Target, a Rap1a immunity protein domain-containing protein from a Gammaproteobacteria bacterium: MRRKGLLKWTLAALLISSAHSAKALNATRCVFLAKAYEFHLQDPATLSQSQAFDAAFFLGYVAGFVGAERSFTLPRESTLADWADIVGRFAKTHPELHDRSRAECVFKALTEAFQQA

Starting binder, a nanobody (VHH): EVQLVESGGGLVRAGGSLRLSCAASLRYLNFRFLVIGWFRQDPGKEREFVAAIDTLEGSTSYPDSVKGRFTISKDNARNAVYLQMNNLKPEDTAVYYCAVALTFTDRAEQYRYWGQGTQVTVSS

Backbone model:
């Protein structure tokens, strides 16, 4: 392992992590779900590159959350589009939760919609 | 699965009122997360959007043709949605369908489940 390359990569990772942490702090909250869902609903041709990224990230986040979450099994008939609509509408209609983690809101929305124990 | 049962259709004179009901029976989804829409269809025409309600927040939508005369409402305890139709006109004559979506929309192609339809006839 090359030590000089590791130091450069560590510094670059810290800088990327800091920029990611600033965006991730905004994106780690429930309010992100509401905003990204609104972009997801729009005609892709009207979105900026940043908005399109947020809409895609939102879908990937919901899909990844469902794939990793072991406390529930969603109905076979349900789709990522259904989960995204449930999560996005839940976040949009619960501004009191906007400062909570996005993971908490995804879990709450899906369990309430599908009545999970 | 989802079952939609419509009722309340019939014959009424112009200027009269009818109340349509849509009872939703869902196996997998909490009723409060549904979007319930009403559509109507004349023979030989495409379905026309009439009203929608987002049962989660209670938001409603109507086209100009019925705004002010029709009111959509929900009863989450009964898993039901109602369409109050006032000041009915002969052009309101149609088969009325309730339908379910998971996004708040006036576009028929975004509704996944449909009721059987109930006839509303408004005589002049």
């Amino acid at each position: 392992m090359r030590r000089k390359g590791l130091l450069k990569w560590t510094l670059a990772a810290l800088l990327i992590s800091s920029a990611h942490s600033a965006k991730a702090l905004n994106a780690t909250r429930c309010v992100f779900l509401a905003k990204a869902y609104e972009f997801h609903l729009q005609d892709p041709a009207t979105l900026s590159q940043s908005q399109a990224f947020d809409a895609a990230f939102f879908l990937g986040y919901v899909a990844g959350f469902v794939g990793a979450e072991r406390s529930f099994t969603l109905p076979r008939e349900s789709t990522l589009a259904d989960w995204a609509d449930i999560v996005g509408r839940f976040a949009k209609t619960h501004p009191e939760l906007h400062d909570r983690s996005r993971a908490e809101c995804v879990f709450k929305a899906l369990t309430e919609a599908f009545q999970q124990a | 699965e989802v079952q939609l049962v419509e009722s309340g259709g019939g014959l009424v004179r112009a200027g009269g009122s009818l109340r349509l009901s849509c009872a939703a029976s869902l196996r997998y989804l909490n009723f409060r997360f549904l979007v319930i829409g009403w559509f109507r269809q004349d023979p030989g025409k495409e379905r026309e959007f009439v009203a929608a309600i987002d049962t989660l927040e209670g938001s409603t939508s109507y086209p100009d043709s019925v705004k002010g005369r029709f009111t959509i409402s929900k009863d989450n305890a009964r898993n039901a949605v109602y369409l109050q139709m006032n000041n009915l006109k002969p052009e309101d004559t149609a088969v009325y369908y309730c339908a379910v979506a998971l996004t708040f929309t006036d576009r028929a192609e975004q509704y996944r489940y449909w009721g059987q339809g109930t006839q509303v006839t408004v005589s002049s």

The site was mostly helical. The target's Ile86, Phe90, Ala113 and Phe114 offered nonpolar surface, bordered by its charged Asp82, Asp85, Arg89 and Glu112 and a loop carrying Pro75 and Glu77. All three of the nanobody's CDR loops reached it. Residues are numbered sequentially along each chain, not by an antibody scheme. Every structure and outcome here was computed, and none was measured in an assay.

## Step 1: D54E

D54E, in CDR2, was predicted to impair binding severely. The binder's Asp54 had formed a salt bridge with the target's Arg89, and with glutamate the complex could not be modelled reliably. The charge was unchanged, so side-chain length probably mattered.

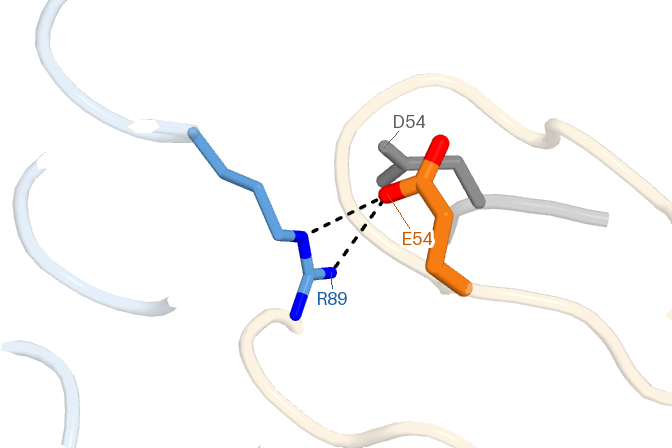
D54E beside Arg89, with the old side chain gray, the new one orange and target residues blue. Here and below, any dashes link polar atoms that lie close in one sampled model; a bond that most other predictions lack is treated as absent in the text.

## Step 2: T103E

T103E, in CDR3, left predicted binding essentially unchanged and was not kept. Thr103 had only grazed the target. Glutamate rested against the target's Leu41 but brought a negative charge near its Asp85, and the two effects may have cancelled.

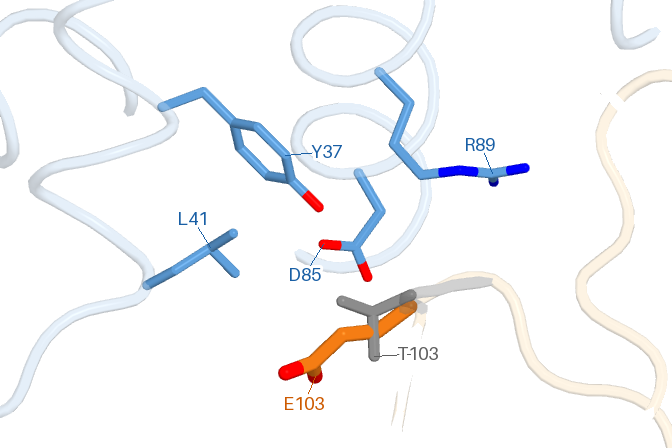
T103E with the target's Tyr37, Leu41, Asp85 and Arg89.

## Step 3: F33D

In CDR1, F33D was computed to be highly unfavorable. Phe33 had nestled among the target's Ile86, Phe90, Glu112 and Ala113, with its backbone hydrogen-bonded to Arg89. The variant had no dependable binding mode, plausibly because a small, charged side chain suits this largely nonpolar patch poorly.

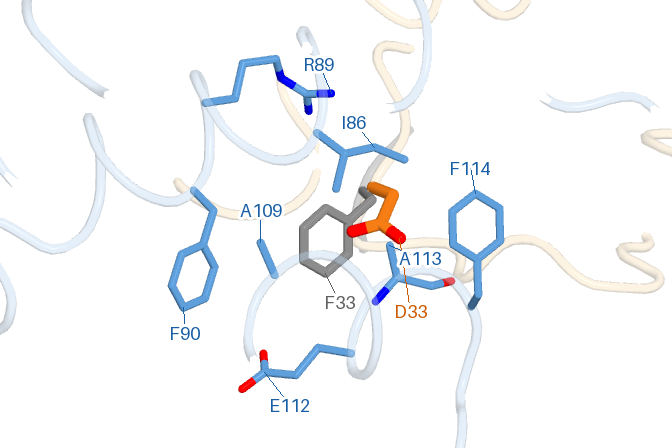
F33D laid onto the earlier design's pose, with target residues including Ile86, Phe90 and Ala113.

## Step 4: N30Q

N30Q, also in CDR1, was predicted to improve binding and became the running best. The longer amide traded a hydrogen bond to the backbone of the target's Glu112 for one to its Gln115, while the backbone-to-backbone bond with Ala113 remained. Near the target's Glu77, the binder's Arg27 gained a salt bridge and its Glu1 no longer posed a like charge. The benefit may have come partly from these indirect changes.

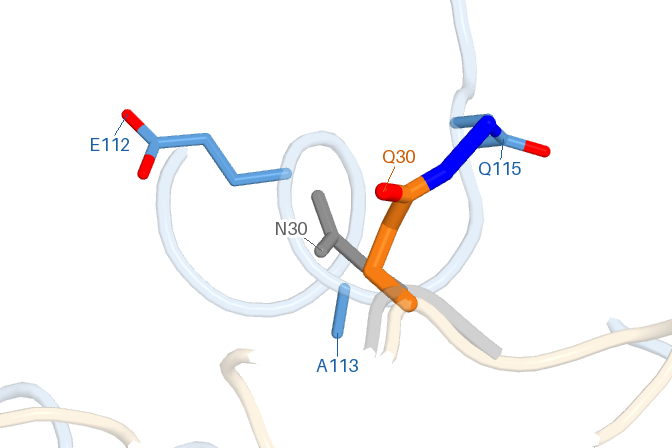
N30Q with the target's Glu112, Ala113 and Gln115.

## Step 5: T103P

T103P was predicted to stabilize the complex and joined N30Q in the running best. Thr103 had by then been hydrogen-bonded to the target's Tyr37. Proline gave that up and lay against the target's Asp85, as the binder's Leu102 now did too, while Gln30 lost its packing against Gln115. Proline restricts the backbone and, unlike glutamate, carries no charge, so it may have steadied CDR3 beside this acidic residue.

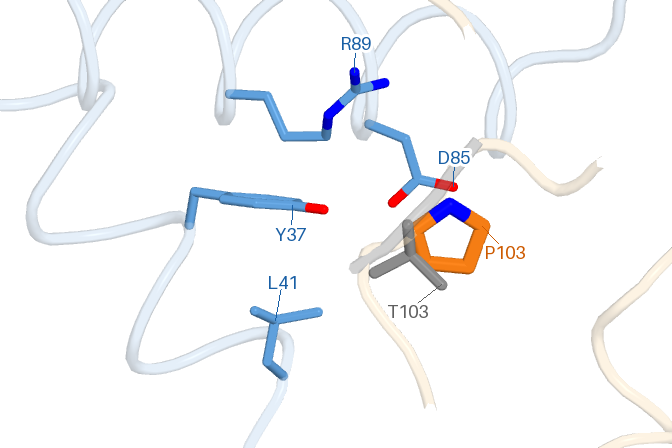
T103P with the target's Tyr37, Leu41, Asp85 and Arg89.

## Step 6: V35Y

The CDR1 mutation V35Y was computed to be strongly unfavorable. Val35 had made only marginal contact with the target's Arg89, yet tyrosine left the binder's placement uncertain. The large ring may have crowded the neighboring loops.

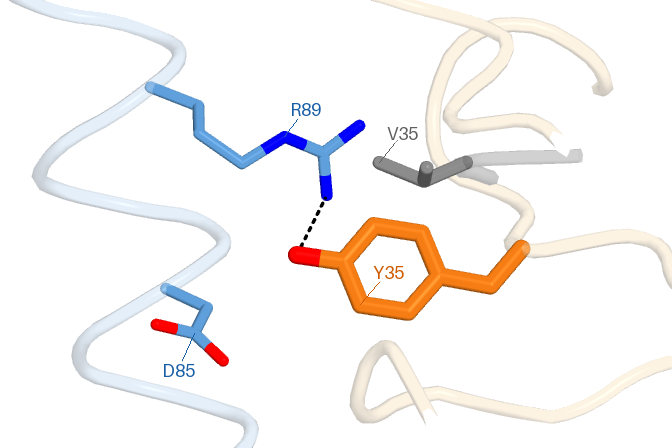
V35Y with the target's Asp85 and Arg89.

## Step 7: F33T

F33T was predicted to destabilize the complex greatly. Threonine retained the backbone hydrogen bond to the target's Arg89 and the contact with Ala113, but no longer reached Ile86, Phe90 or Glu112. The binder's Arg32 also lost its salt bridge with Glu112, and its Leu56 came away from Arg89. The phenyl ring thus seemed to support the contacts around it.

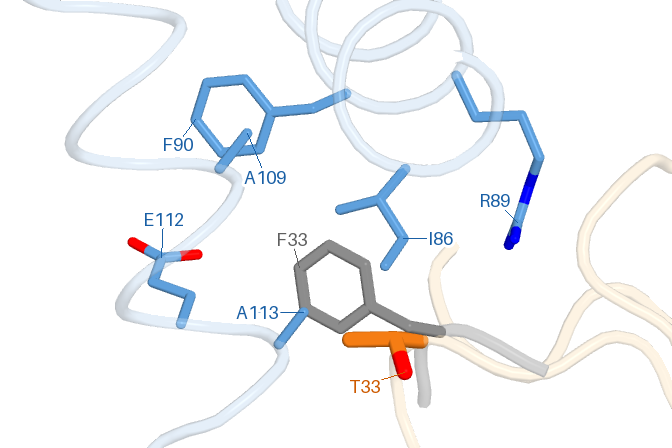
F33T with target residues including Ile86, Arg89, Phe90 and Ala113.

## Step 8: L29R

A large loss of predicted binding followed L29R in CDR1. Leu29 had covered the target's Ala113 and Phe114, and the arginine variant yielded no trustworthy model. Despite the acidic residues nearby, this spot probably needed a nonpolar side chain.

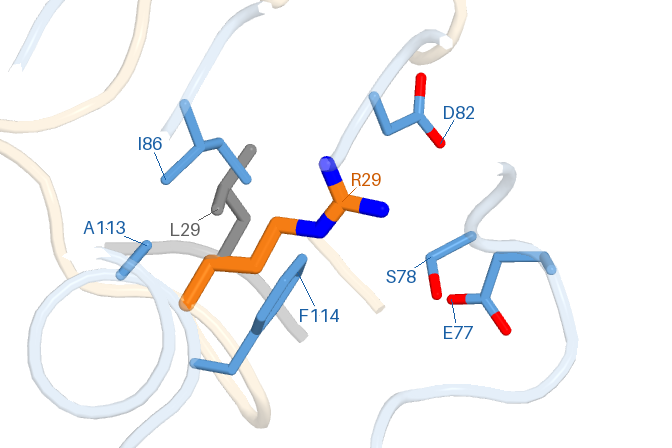
L29R with target residues including Glu77, Asp82, Ala113 and Phe114.

## Step 9: F104R

F104R, in CDR3, was predicted to impair binding sharply. Phe104 had merely brushed the target's Arg89, and arginine found no consistent partner, although the binder's Glu57 gained a salt bridge with the target's Lys92. These contacts did not explain the loss. The ring may have helped shape CDR3.

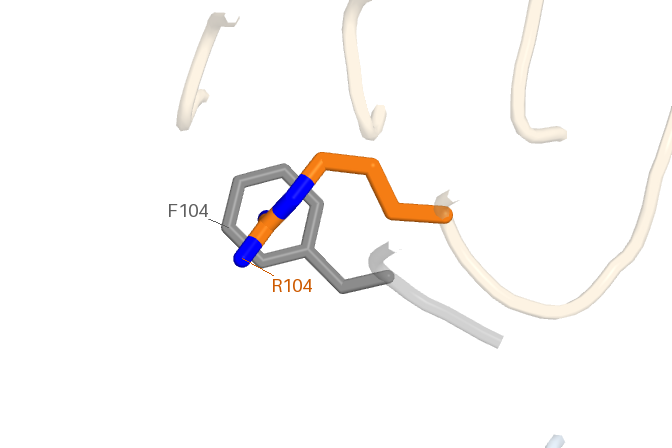
F104R, with no target residue close enough to be drawn.

## Step 10: R112G

R112G was computed to be unfavorable. The binder's Arg112, in CDR3, had formed a salt bridge with the target's Asp82, whereas glycine made no lasting contact. A new contact between the binder's Leu102 and the target's Ile86 apparently did not make up for the missing charge pair.

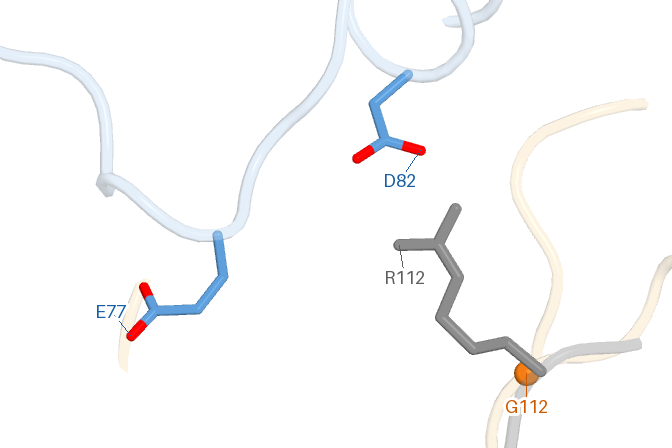
R112G with the target's Glu77 and Asp82.

## Step 11: L34Y

In CDR1, L34Y was predicted to destabilize the complex markedly. Leucine and tyrosine both just skimmed the target's Arg89, and the binder's Leu29 and Leu56 even gained contacts with the target's Ile86 and Thr93, respectively. The interface offered no clear reason for the result.

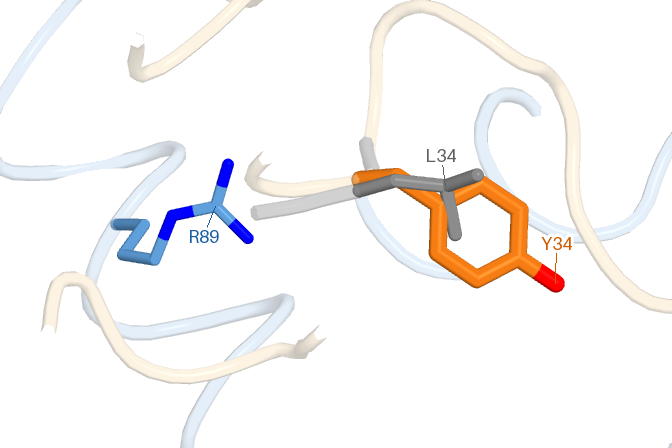
L34Y beside the target's Arg89.

## Step 12: L34R

L34R was computed to be very unfavorable. Leucine's faint contact with the target's Arg89 gave way to a complex that could not be placed with confidence. Charge repulsion was possible, but neutral tyrosine had also fared badly, which suggested that Leu34 helped hold CDR1 in shape.

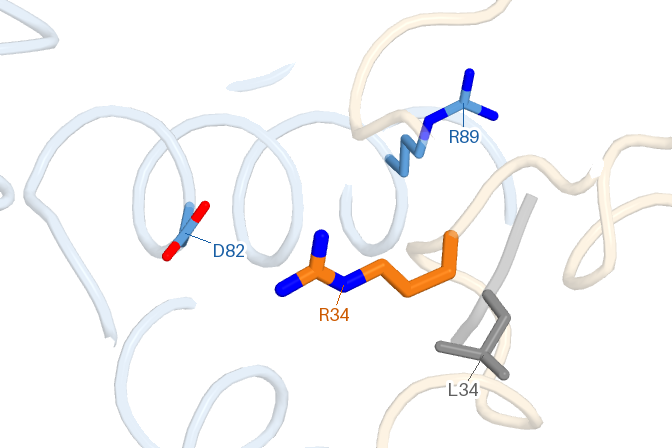
L34R with the target's Asp82 and Arg89.

## Step 13: F33W

F33W was predicted to impair binding substantially. Tryptophan met the same target residues as phenylalanine, but the loop's other contacts shifted. The binder's Gln30 lost both its backbone bond and its packing with the target's Ala113, bonding instead to the backbone of Glu112. The binder's Tyr28 and Leu29 newly reached the target's Ser78 and Ile86, respectively. The larger ring probably nudged CDR1 out of its better fit.

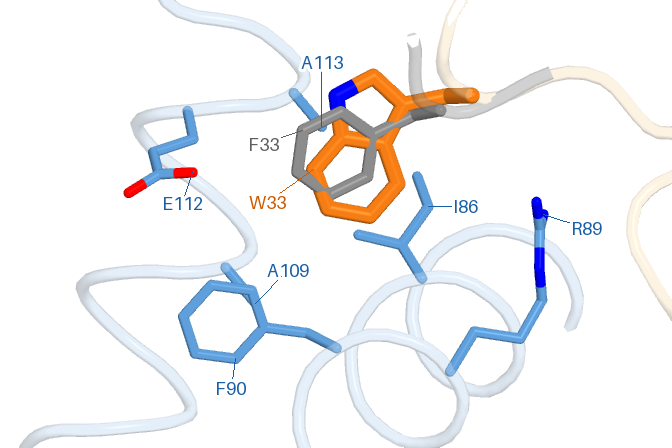
F33W with target residues including Ile86, Phe90, Glu112 and Ala113.

## Step 14: E57A

E57A, in CDR2, was computed to be favorable and was added to the running best. Glu57 had leaned on the target's Thr93, which alanine scarcely reached. No new contact accounted for the gain, though removing a charge that lacked a salt-bridge partner may have lowered the cost of shedding water.

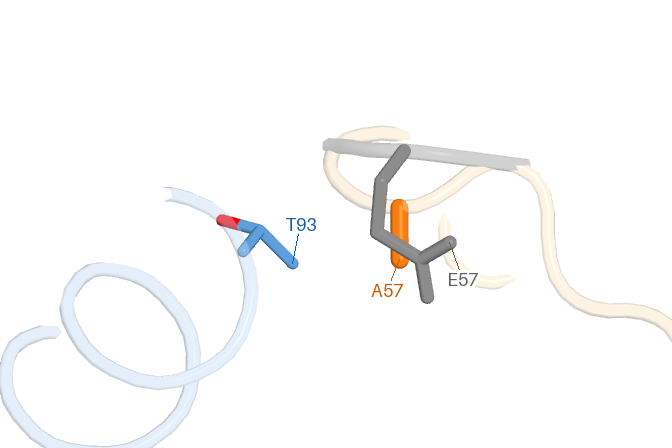
E57A beside the target's Thr93.

## Step 15: L34R

Tried again with Ala57 in place, L34R was predicted to destabilize the complex severely. Leu34 had still been at the fringe of the target's Arg89, and arginine again gave no reliable arrangement. The change in CDR2 had not made this position more tolerant of it.

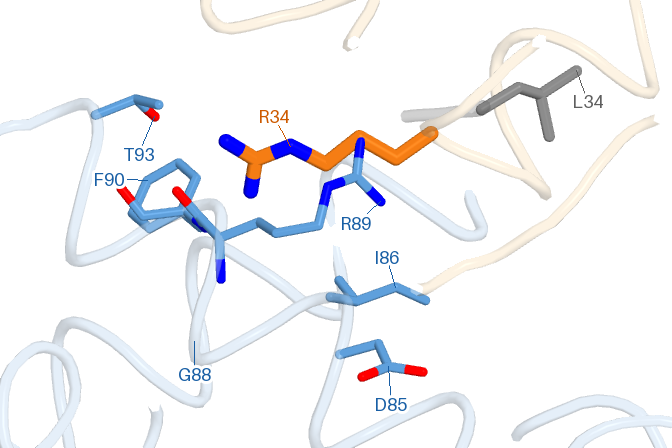
L34R laid onto the earlier design's pose, with target residues including Asp85, Ile86 and Arg89.

## Step 16: D54Y

D54Y was computed to be strongly unfavorable. It removed the carboxylate that paired with the target's Arg89, and no credible complex emerged. Tyrosine probably lacked both the charge and the compact shape suited to this position.

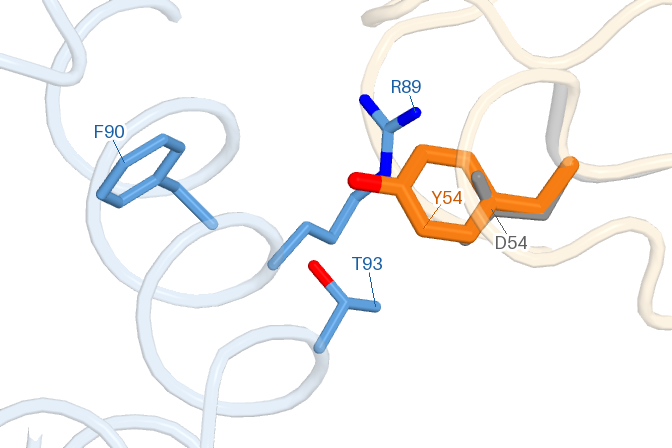
D54Y laid onto the earlier design's pose, with the target's Arg89, Phe90 and Thr93.

## Step 17: D54S

D54S was predicted to impair binding greatly. Serine replaced the salt bridge to the target's Arg89 with a hydrogen bond, and the binder's Leu56 lost contact with the target's Phe90. Together with the glutamate and tyrosine variants, this suggested that both a negative charge and a short reach were needed.

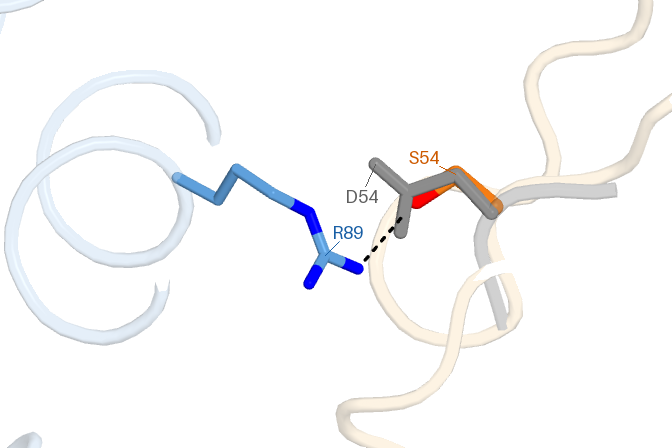
D54S beside the target's Arg89.

## The final design

The best design overall carried N30Q/T103P/E57A. It was predicted to bind far better than the starting nanobody, and its interface was modelled with confidence.

Final sequence: EVQLVESGGGLVRAGGSLRLSCAASLRYLQFRFLVIGWFRQDPGKEREFVAAIDTLAGSTSYPDSVKGRFTISKDNARNAVYLQMNNLKPEDTAVYYCAVALPFTDRAEQYRYWGQGTQVTVSS

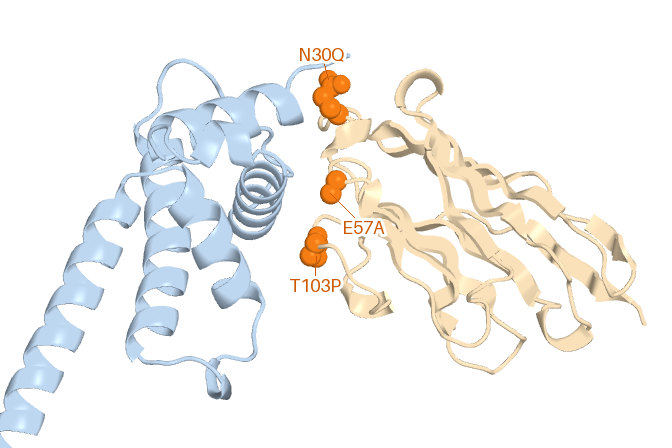
The whole final complex, with the target pale blue, the binder pale orange and the side chains that differ from the start as orange spheres.

## What this target wants

The predictions favored a closely fitted nonpolar center. On the binder, that meant phenylalanine at position 33 against the target's Ile86, Phe90 and Ala113, and leucine at 29 against Ala113 and Phe114. They also favored specific charge pairs: the binder's short Asp54 with the target's Arg89, and its Arg112 with Asp82. The binder's Tyr28, Arg32, Leu56 and Leu102 contributed further contacts but were never mutated.

The predicted gains came around this center, from glutamine at 30 beside the target's Ala113 and Gln115, proline at 103 against its Asp85, and a small, neutral alanine at 57. The computations argued against putting charges on the nonpolar patch, shrinking or enlarging Phe33, and replacing Asp54, even with glutamate. They also disfavored tyrosine or arginine where these were tried in place of the binder's Leu34, Val35 and Phe104, so sparse contact with the target did not make a position safe to change.